Scientist: The target is a flavin reductase from Micromonosporaceae: MTEGTEHLPARPSWDCRVCAQPWPCPPARETLGRGHNRMDLAVKMWDYLEEAARDMPQVPAPELFDRFLRWTQ

The starting nanobody binder is: QWQLVESGGGLVQAGGSLRLSCTASGFILSDFYNGWYRQTAGNEREWVAFILKSGLTLVADSVKGRFTISRDNAKNTVYLQMNSLKPEDTAVYYCATRGTLRGRNVEYWGQGTPVTVSS

Backbone model:
């Protein structure tokens, strides 16, 4: 089983299941950046932001943008 | 025929206001991520504001407190309300829409609407 070695988010906290850092953690960012061109990565991270905003309604939207999208620019 | 058409740009004095409009035809804006970018001569486009499918909005730090994005789903239109304009806001403003259509990622751009803020 490879699930425990992949840096994926736990719900609803969005902490990484492997390293417990806020997802996307540095290893997750590296994997996502390698696996997608710029446009596909942007759309994928917008989708994650939508989901994260639903799970974490107490987090201000600008903080979610910084966390999910700033690193993809 | 899928289009984004921007309007509302022009010449305005510093401290003034403008409202930009971006109307889509051929597709439903709220199924996608909508936003505004701007570009000054000789520079890359920079993001200004976005609105999510849910209606949640985001604005760039440089315009926070001055610009507001909104969407009117009945008119299939996204707005950028620009208040307290400064000469450094002078740029061509572009409406953009991104998302997934039938399993394919798509990106649509308007043709741009110039904004000039004079001192």
């Amino acid at each position: 089983m490879t699930e425990g070695t992949e840096h994926l988010p736990a719900r609803p906290s969005w902490d990484c299941r492997v390293c417990a850092q806020p997802w996307p953690c540095p290893p997750a960012r590296e994997t996502l950046g390698r696996g997608h061109n710029r446009m596909d990565l942007a759309v994928k991270m917008w989708d994650y932001l939508e989901e994260a905003a639903r799970d974490m309604p107490q987090v201000p939207a600008p903080e979610l943008f910084d966390r999910f999208l700033r690193w993809t620019q | 025929q899928w289009q984004l058409v921007e309007s509302g740009g022009g010449l305005v004095q510093a401290g003034g206001s403008l409202r930009l409009s971006c109307t889509a035809s051929g597709f439903i804006l709220s199924d996608f991520y909508n936003g505004w970018y701007r570009q000054t001569a000789g520079n890359e486009r920079e993001w200004v504001a976005f609105i999510l499918k849910s209606g949640l909005t985001l604005v760039a730090d440089s315009v926070k407190g001055r610009f507001t994005i909104s969407r009117d789903n009945a008119k299939n239109t996204v707005y950028l309300q620009m208040n307290s304009l400064k000469p450094e806001d002078t740029a061509v403003y572009y409406c953009a829409t991104r998302g997934t259509l039938r399993g394919r990622n798509v990106e649509y751009w308007g043709q741009g609407t110039p904004v000039t803020v004079s001192s």

Colleague: The structures and binding outcomes here are all computed predictions, with no measurements behind them.

Scientist: Numbering each chain sequentially, take binder Leu58 to Arg with Glu107 to Trp. What is the predicted effect on binding?

Colleague: Decline. In the starting design, our template, Leu58 in CDR2 rests against target Trp46, Ala61 and Phe65, and Glu107 in CDR3 against target Met39. The mutant cannot be placed reliably. A charge may suit the hydrophobic patch around Leu58 poorly, but either substitution could be responsible.

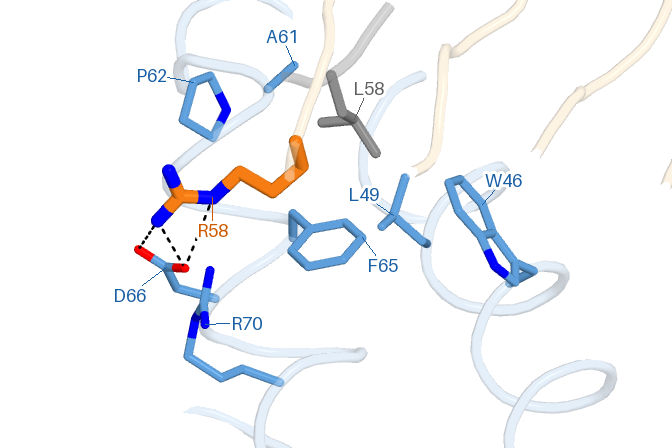
Binder Leu58 to Arg near target Trp46, Ala61 and Phe65, with the old side chain gray, the new orange and target residues blue. The close-ups each come from a single predicted structure, whose polar contacts are dashed; some don't hold up in repeat predictions, and the text doesn't count them.

Scientist: What's the verdict on Ser54 to Ala in CDR2?

Colleague: Indifferent: no real change is predicted, so the template stays. Serine hydrogen-bonds to target Glu50 through both side chain and backbone. Alanine keeps only the backbone bond, suggesting the hydroxyl is dispensable.

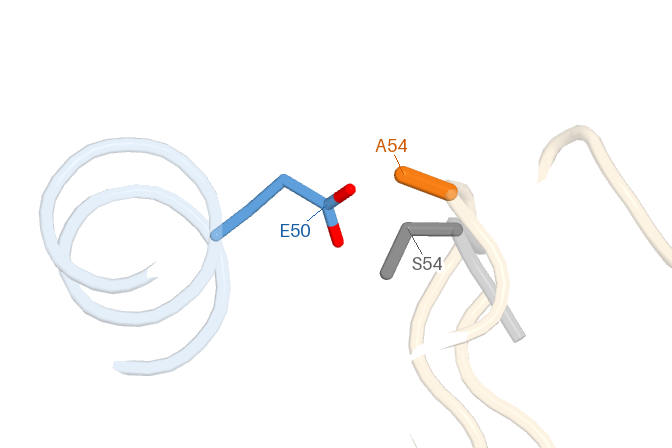
Binder Ser54 to Ala beside target Glu50.

Scientist: What happens to affinity with Leu56 to Tyr, also in CDR2?

Colleague: Predicted affinity holds steady, and leucine stays. Leucine touches target Ala61, whereas tyrosine touches Ala53. Other contacts come and go, apparently without net benefit.

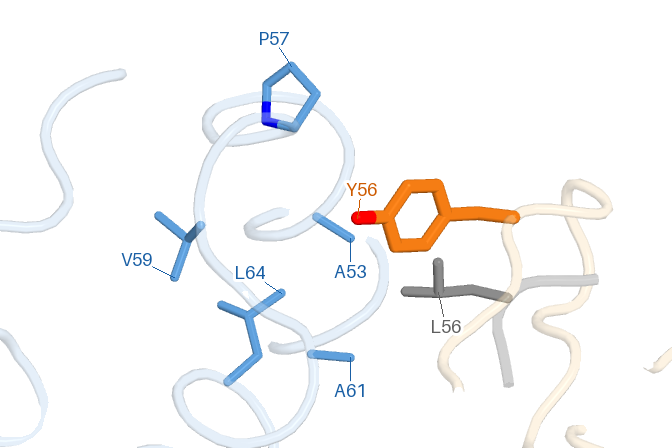
Binder Leu56 to Tyr near target Ala53, Ala61 and Leu64.

Scientist: Is Tyr33 to Leu in CDR1 likely to gain or lose affinity?

Colleague: It is predicted to lose affinity. Tyrosine lies against target Trp46 and hydrogen-bonds to its backbone and to target Asp47. Leucine has neither ring nor hydroxyl, which may explain why no dependable binding arrangement emerges.

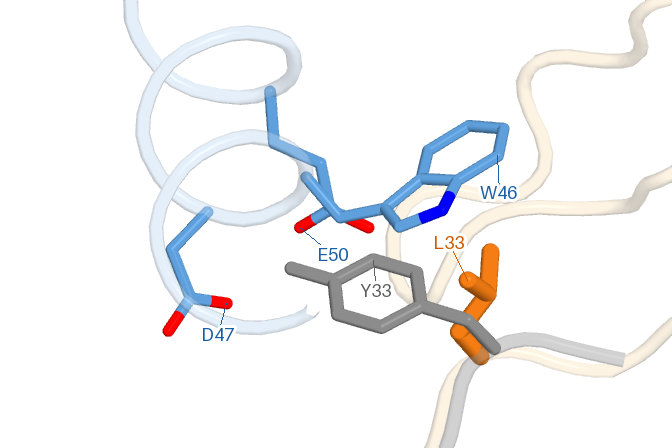
Binder Tyr33 to Leu near target Trp46, Asp47 and Glu50.

Scientist: Could Asn105 to Ser in CDR3 give a tighter hold?

Colleague: Yes, a tighter hold is predicted, and this mutant becomes the template. Serine keeps asparagine's hydrogen bond to target Asp40 and contact with Val43, while adding packing against Met39 and Asp40. The shorter polar side chain may fit closer to the helix. Elsewhere, binder Lys53 gains a salt bridge to target Asp47.

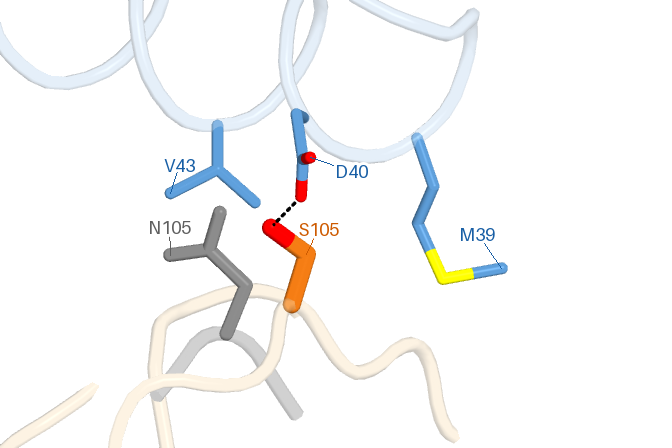
Binder Asn105 to Ser near target Met39, Asp40 and Val43.

Scientist: Does Val59 to Tyr with Arg98 to Asn improve binding?

Colleague: No, modelled binding is neither better nor worse, so neither is kept. Either side chain at binder position 59 only grazes target Ala61 and Pro62. Asn98 in CDR3 meets target Trp46 more fully than arginine does, with no evident payoff.

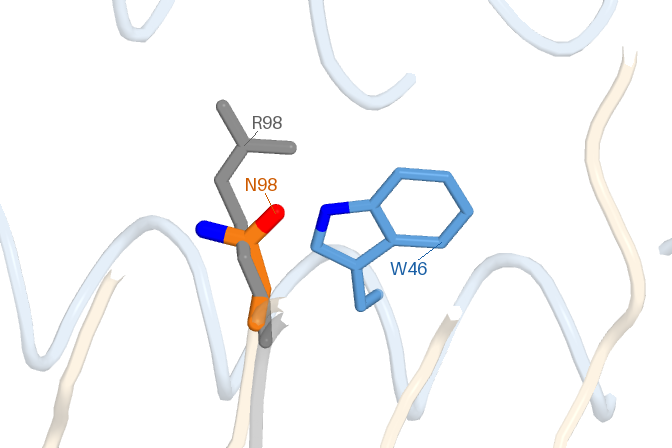
Binder Arg98 to Asn beside target Trp46.

Scientist: Give me a verdict on the predicted effect of Leu56 to Ile.

Colleague: Improvement. Ile56 joins Ser105 in the template. Leucine by now touches target Ala53, as does isoleucine, while binder Arg98 gains packing against target Trp46. Branching nearer the backbone may fit this spot better, though the contacts alone don't establish why.

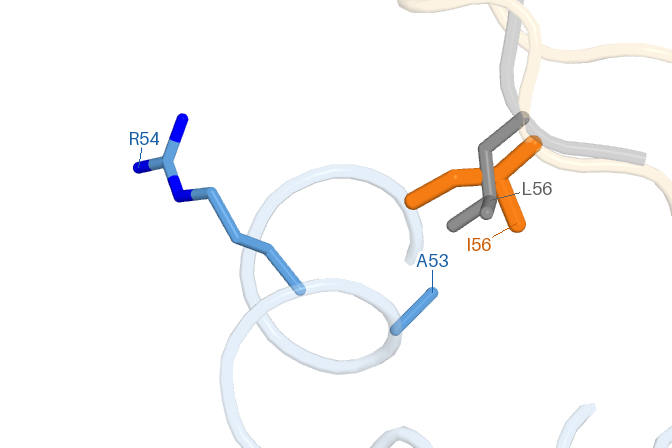
Binder Leu56 to Ile near target Ala53 and Arg54.

Scientist: What's the binding verdict on Ser54 to Tyr?

Colleague: Unfavorable: weaker binding is predicted. The backbone bond to target Glu50 survives, but packing replaces the side-chain hydrogen bond. Since alanine loses that bond harmlessly, the ring's bulk is the likelier problem.

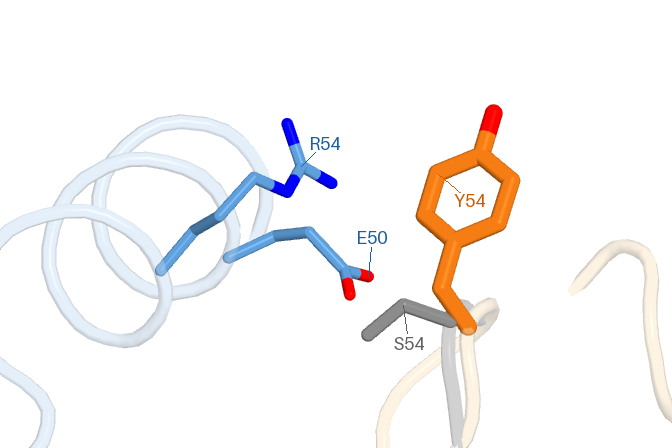
Binder Ser54 to Tyr near target Glu50 and Arg54.

Scientist: How does affinity respond to Ile56 to Phe with Arg98 to Asn?

Colleague: Computed affinity falls. The two positions still touch target Ala53 and Trp46, respectively, and binder Tyr37 gains a hydrogen bond to target Gln73, so the contacts don't explain the drop. Losing isoleucine is a plausible cause, but this pair doesn't isolate it.

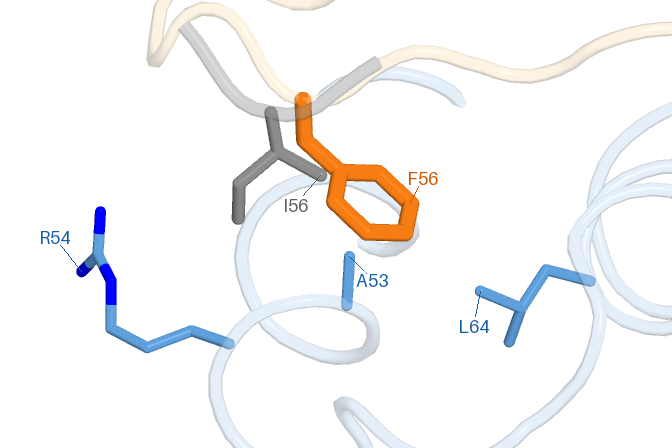
Binder Ile56 to Phe near target Ala53, Arg54 and Leu64.

Scientist: Should Leu52 to Phe with Ser54 to Asn gain or lose affinity?

Colleague: It is expected to lose a great deal. In the template, Leu52 in CDR2 nestles against target Trp46 and Glu50, and Ser54 hydrogen-bonds to that same glutamate. The mutant's placement is uncertain. Two larger side chains may crowd the helix, though their effects can't be separated.

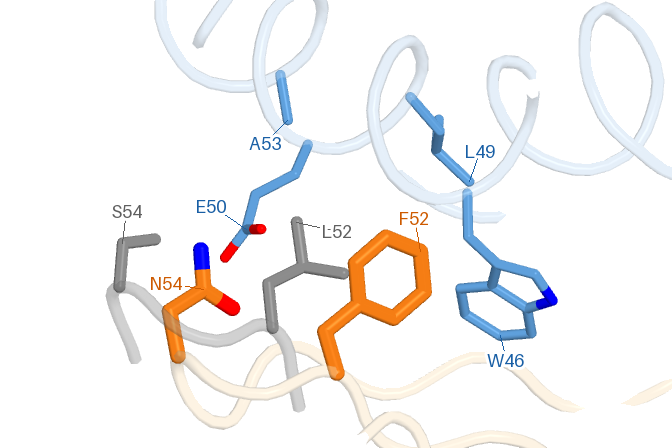
Binder Leu52 to Phe and Ser54 to Asn near target Trp46, Leu49, Glu50 and Ala53.

Scientist: Could Tyr33 to Arg tighten the hold?

Colleague: No, the predicted hold is far looser. Tyrosine lies across target Trp46, Asp47 and Glu50, hydrogen-bonding to Asp47. Arginine could in principle pair with those acids, yet no reliable complex emerges, suggesting that charge cannot replace the ring's fit.

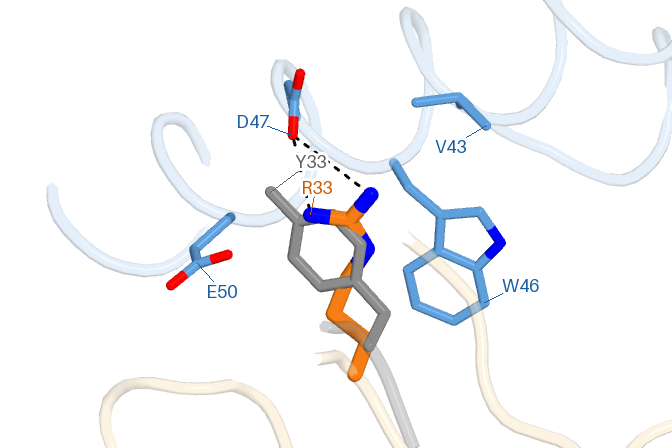
Binder Tyr33 to Arg near target Val43, Trp46, Asp47 and Glu50.

Scientist: Is Tyr33 to Ile with Lys53 to Tyr an improvement?

Colleague: No, a large regression is predicted, with no trustworthy placement. The pair removes the ring and hydroxyl that engage target Trp46 and Asp47, and replaces Lys53, which has a backbone hydrogen bond to target Glu50. That fits the other losses at position 33, although the second substitution may contribute.

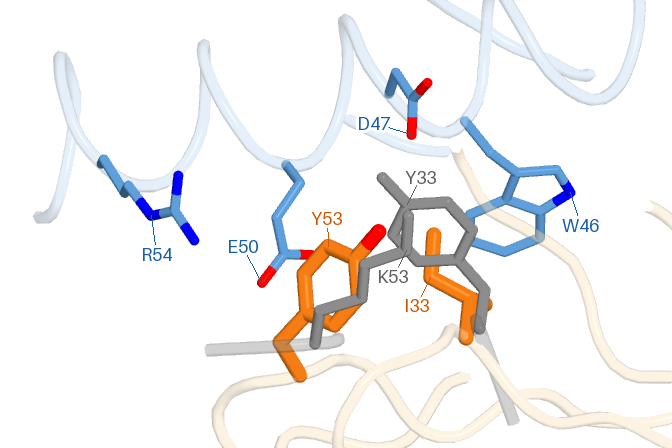
Binder Tyr33 to Ile and Lys53 to Tyr near target Trp46, Asp47, Glu50 and Arg54.

Scientist: Briefly, what is predicted for Lys53 to Glu with Leu58 to Tyr?

Colleague: Steep decline. Lys53 sits near target Asp47 and Glu50, while Leu58 now touches target Leu49 and Ala61. The mutant's contacts are unresolved. Glutamate might be repelled by the acids, and tyrosine might overfill leucine's space.

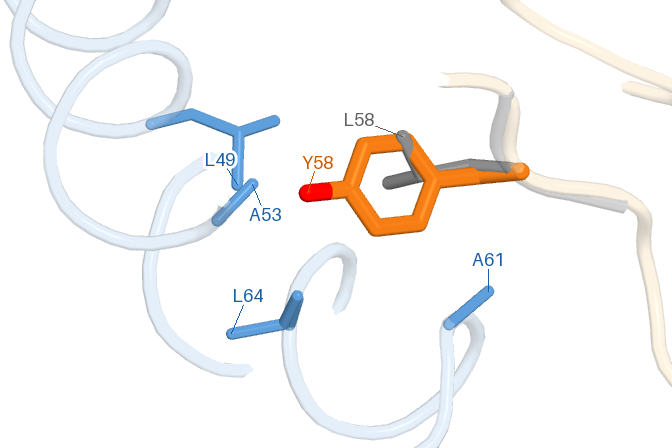
Binder Leu58 to Tyr, laid onto the template's pose, near target Leu49, Ala53, Ala61 and Leu64.

Scientist: And the verdict on Ser105 to Leu?

Colleague: Very unfavorable: predicted binding is far weaker. Serine fits against target Met39, Asp40 and Val43, whereas the mutant shifts so that leucine meets target Leu69, Arg70 and Gln73. Binder Tyr33 also loses its hydrogen bond to target Asp47. The original site seems to need something small and polar.

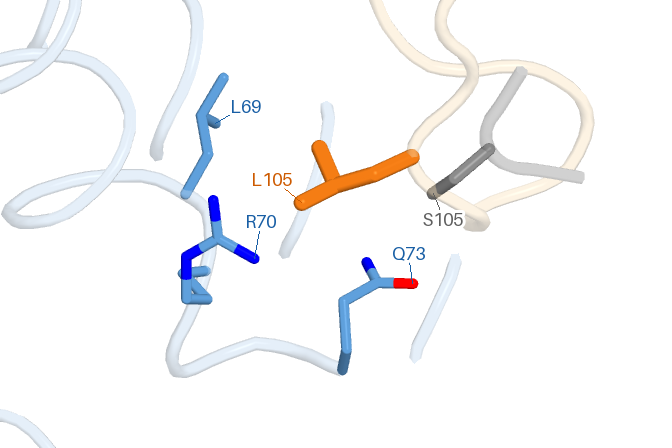
Binder Ser105 to Leu, with the template laid onto the new pose, near target Leu69, Arg70 and Gln73.

Scientist: What happens to affinity with Gly99 to Glu in CDR3?

Colleague: Predicted affinity falls sharply. Glycine only brushes target Val43, and the mutant finds no convincing position on the target. There may be no room for a charged side chain, or the loop may need glycine's flexibility.

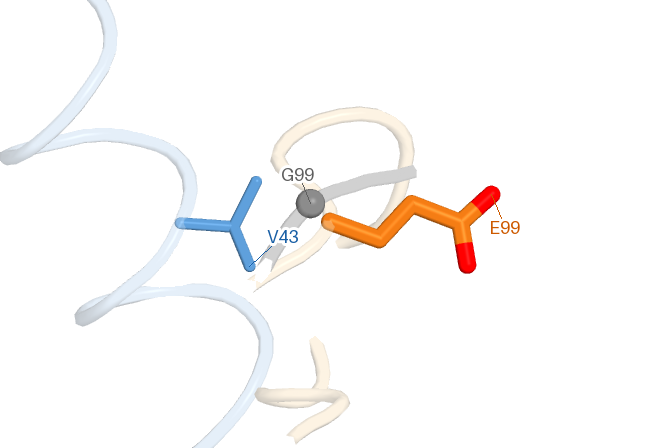
Binder Gly99 to Glu, laid onto the template's pose, beside target Val43.

Scientist: Is Arg98 to Thr with Glu107 to Val likely to gain or lose affinity?

Colleague: It is predicted to gain affinity, and both enter the template. Position 98 still touches target Trp46, and position 107 target Met39. Compact, uncharged side chains may suit those hydrophobic partners better, but neither substitution can be credited alone.

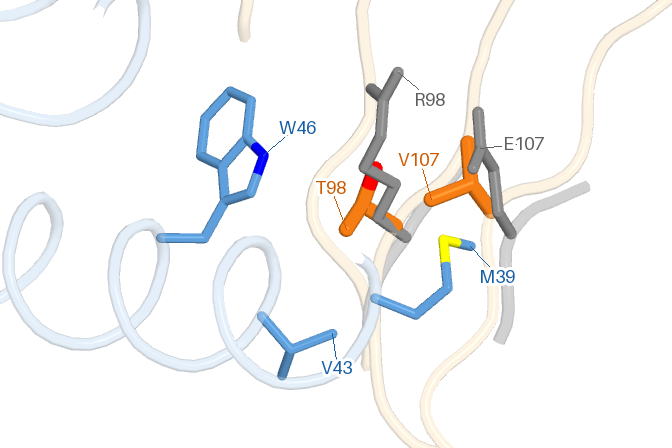
Binder Arg98 to Thr and Glu107 to Val near target Met39, Val43 and Trp46.

Scientist: Could Leu52 to Arg give a tighter hold?

Colleague: No, the modelled hold is much looser. Leucine sits against target Trp46 and Glu50, while arginine leaves the complex poorly defined. A long, charged side chain probably disrupts that packing, despite the nearby acid.

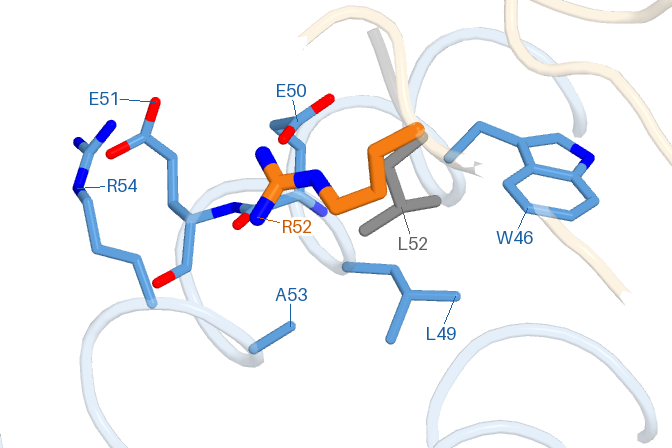
Binder Leu52 to Arg, laid onto the template's pose, near target Trp46, Leu49 and Glu50.

Scientist: Does Ser54 to His improve binding?

Colleague: No, the prediction is a large regression. Histidine touches and hydrogen-bonds to target Glu50 and Arg54, but loses serine's backbone bond to Glu50. Its ring may push the loop out of position, outweighing the added contacts.

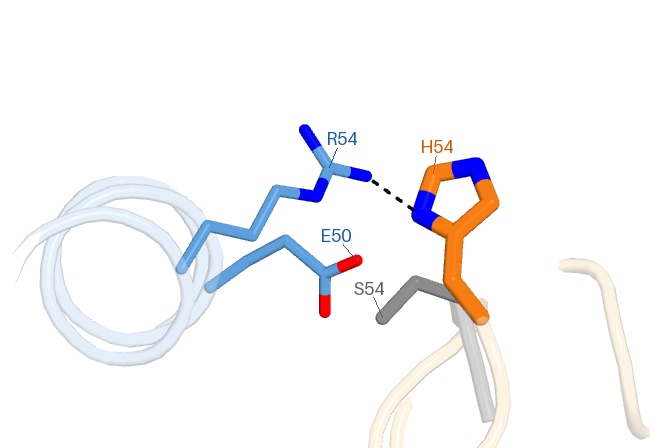
Binder Ser54 to His near target Glu50 and Arg54.

Scientist: Which design ranks best overall?

Colleague: The template carrying Leu56 to Ile, Arg98 to Thr, Asn105 to Ser and Glu107 to Val. It is predicted to bind far better than the start, with a confidently modelled interface.

Its sequence is: QWQLVESGGGLVQAGGSLRLSCTASGFILSDFYNGWYRQTAGNEREWVAFILKSGITLVADSVKGRFTISRDNAKNTVYLQMNSLKPEDTAVYYCATTGTLRGRSVVYWGQGTPVTVSS

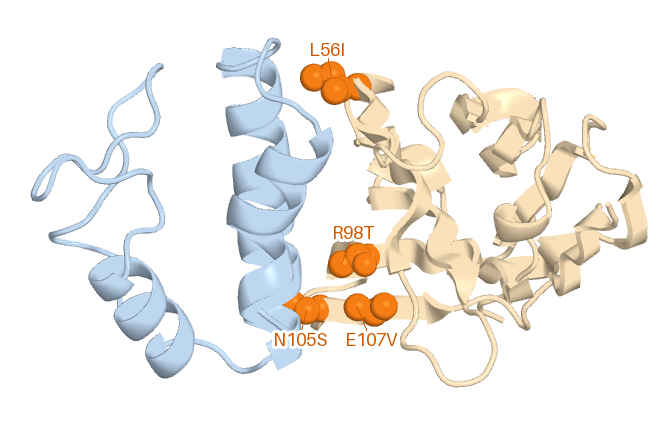
The whole final complex, with the target pale blue, the binder pale orange and side chains that differ from the start as orange spheres.

Scientist: What does this target want from a binder?

Colleague: The predictions favor close packing around target Trp46, supplied by binder Tyr33, Phe50, Leu52 and Thr98, edged with polar contacts to the target's acids. Binder Tyr33 hydrogen-bonds to target Asp47, binder Lys53 forms a salt bridge with it, and a small residue at binder position 54 keeps a backbone bond to target Glu50.

They also favor medium-sized hydrophobic side chains, with binder Ile56 against target Ala53 and Leu58 against target Leu49 and Ala61, while framework Trp47 covers target Phe65. In CDR3, they prefer small, polar Ser105 beside target Asp40, glycine at 99, and the uncharged pair Thr98 and Val107.

They argue against replacing binder Tyr33 with aliphatic or charged residues, putting charge at 52 or 99, placing rings at 54, or enlarging 105.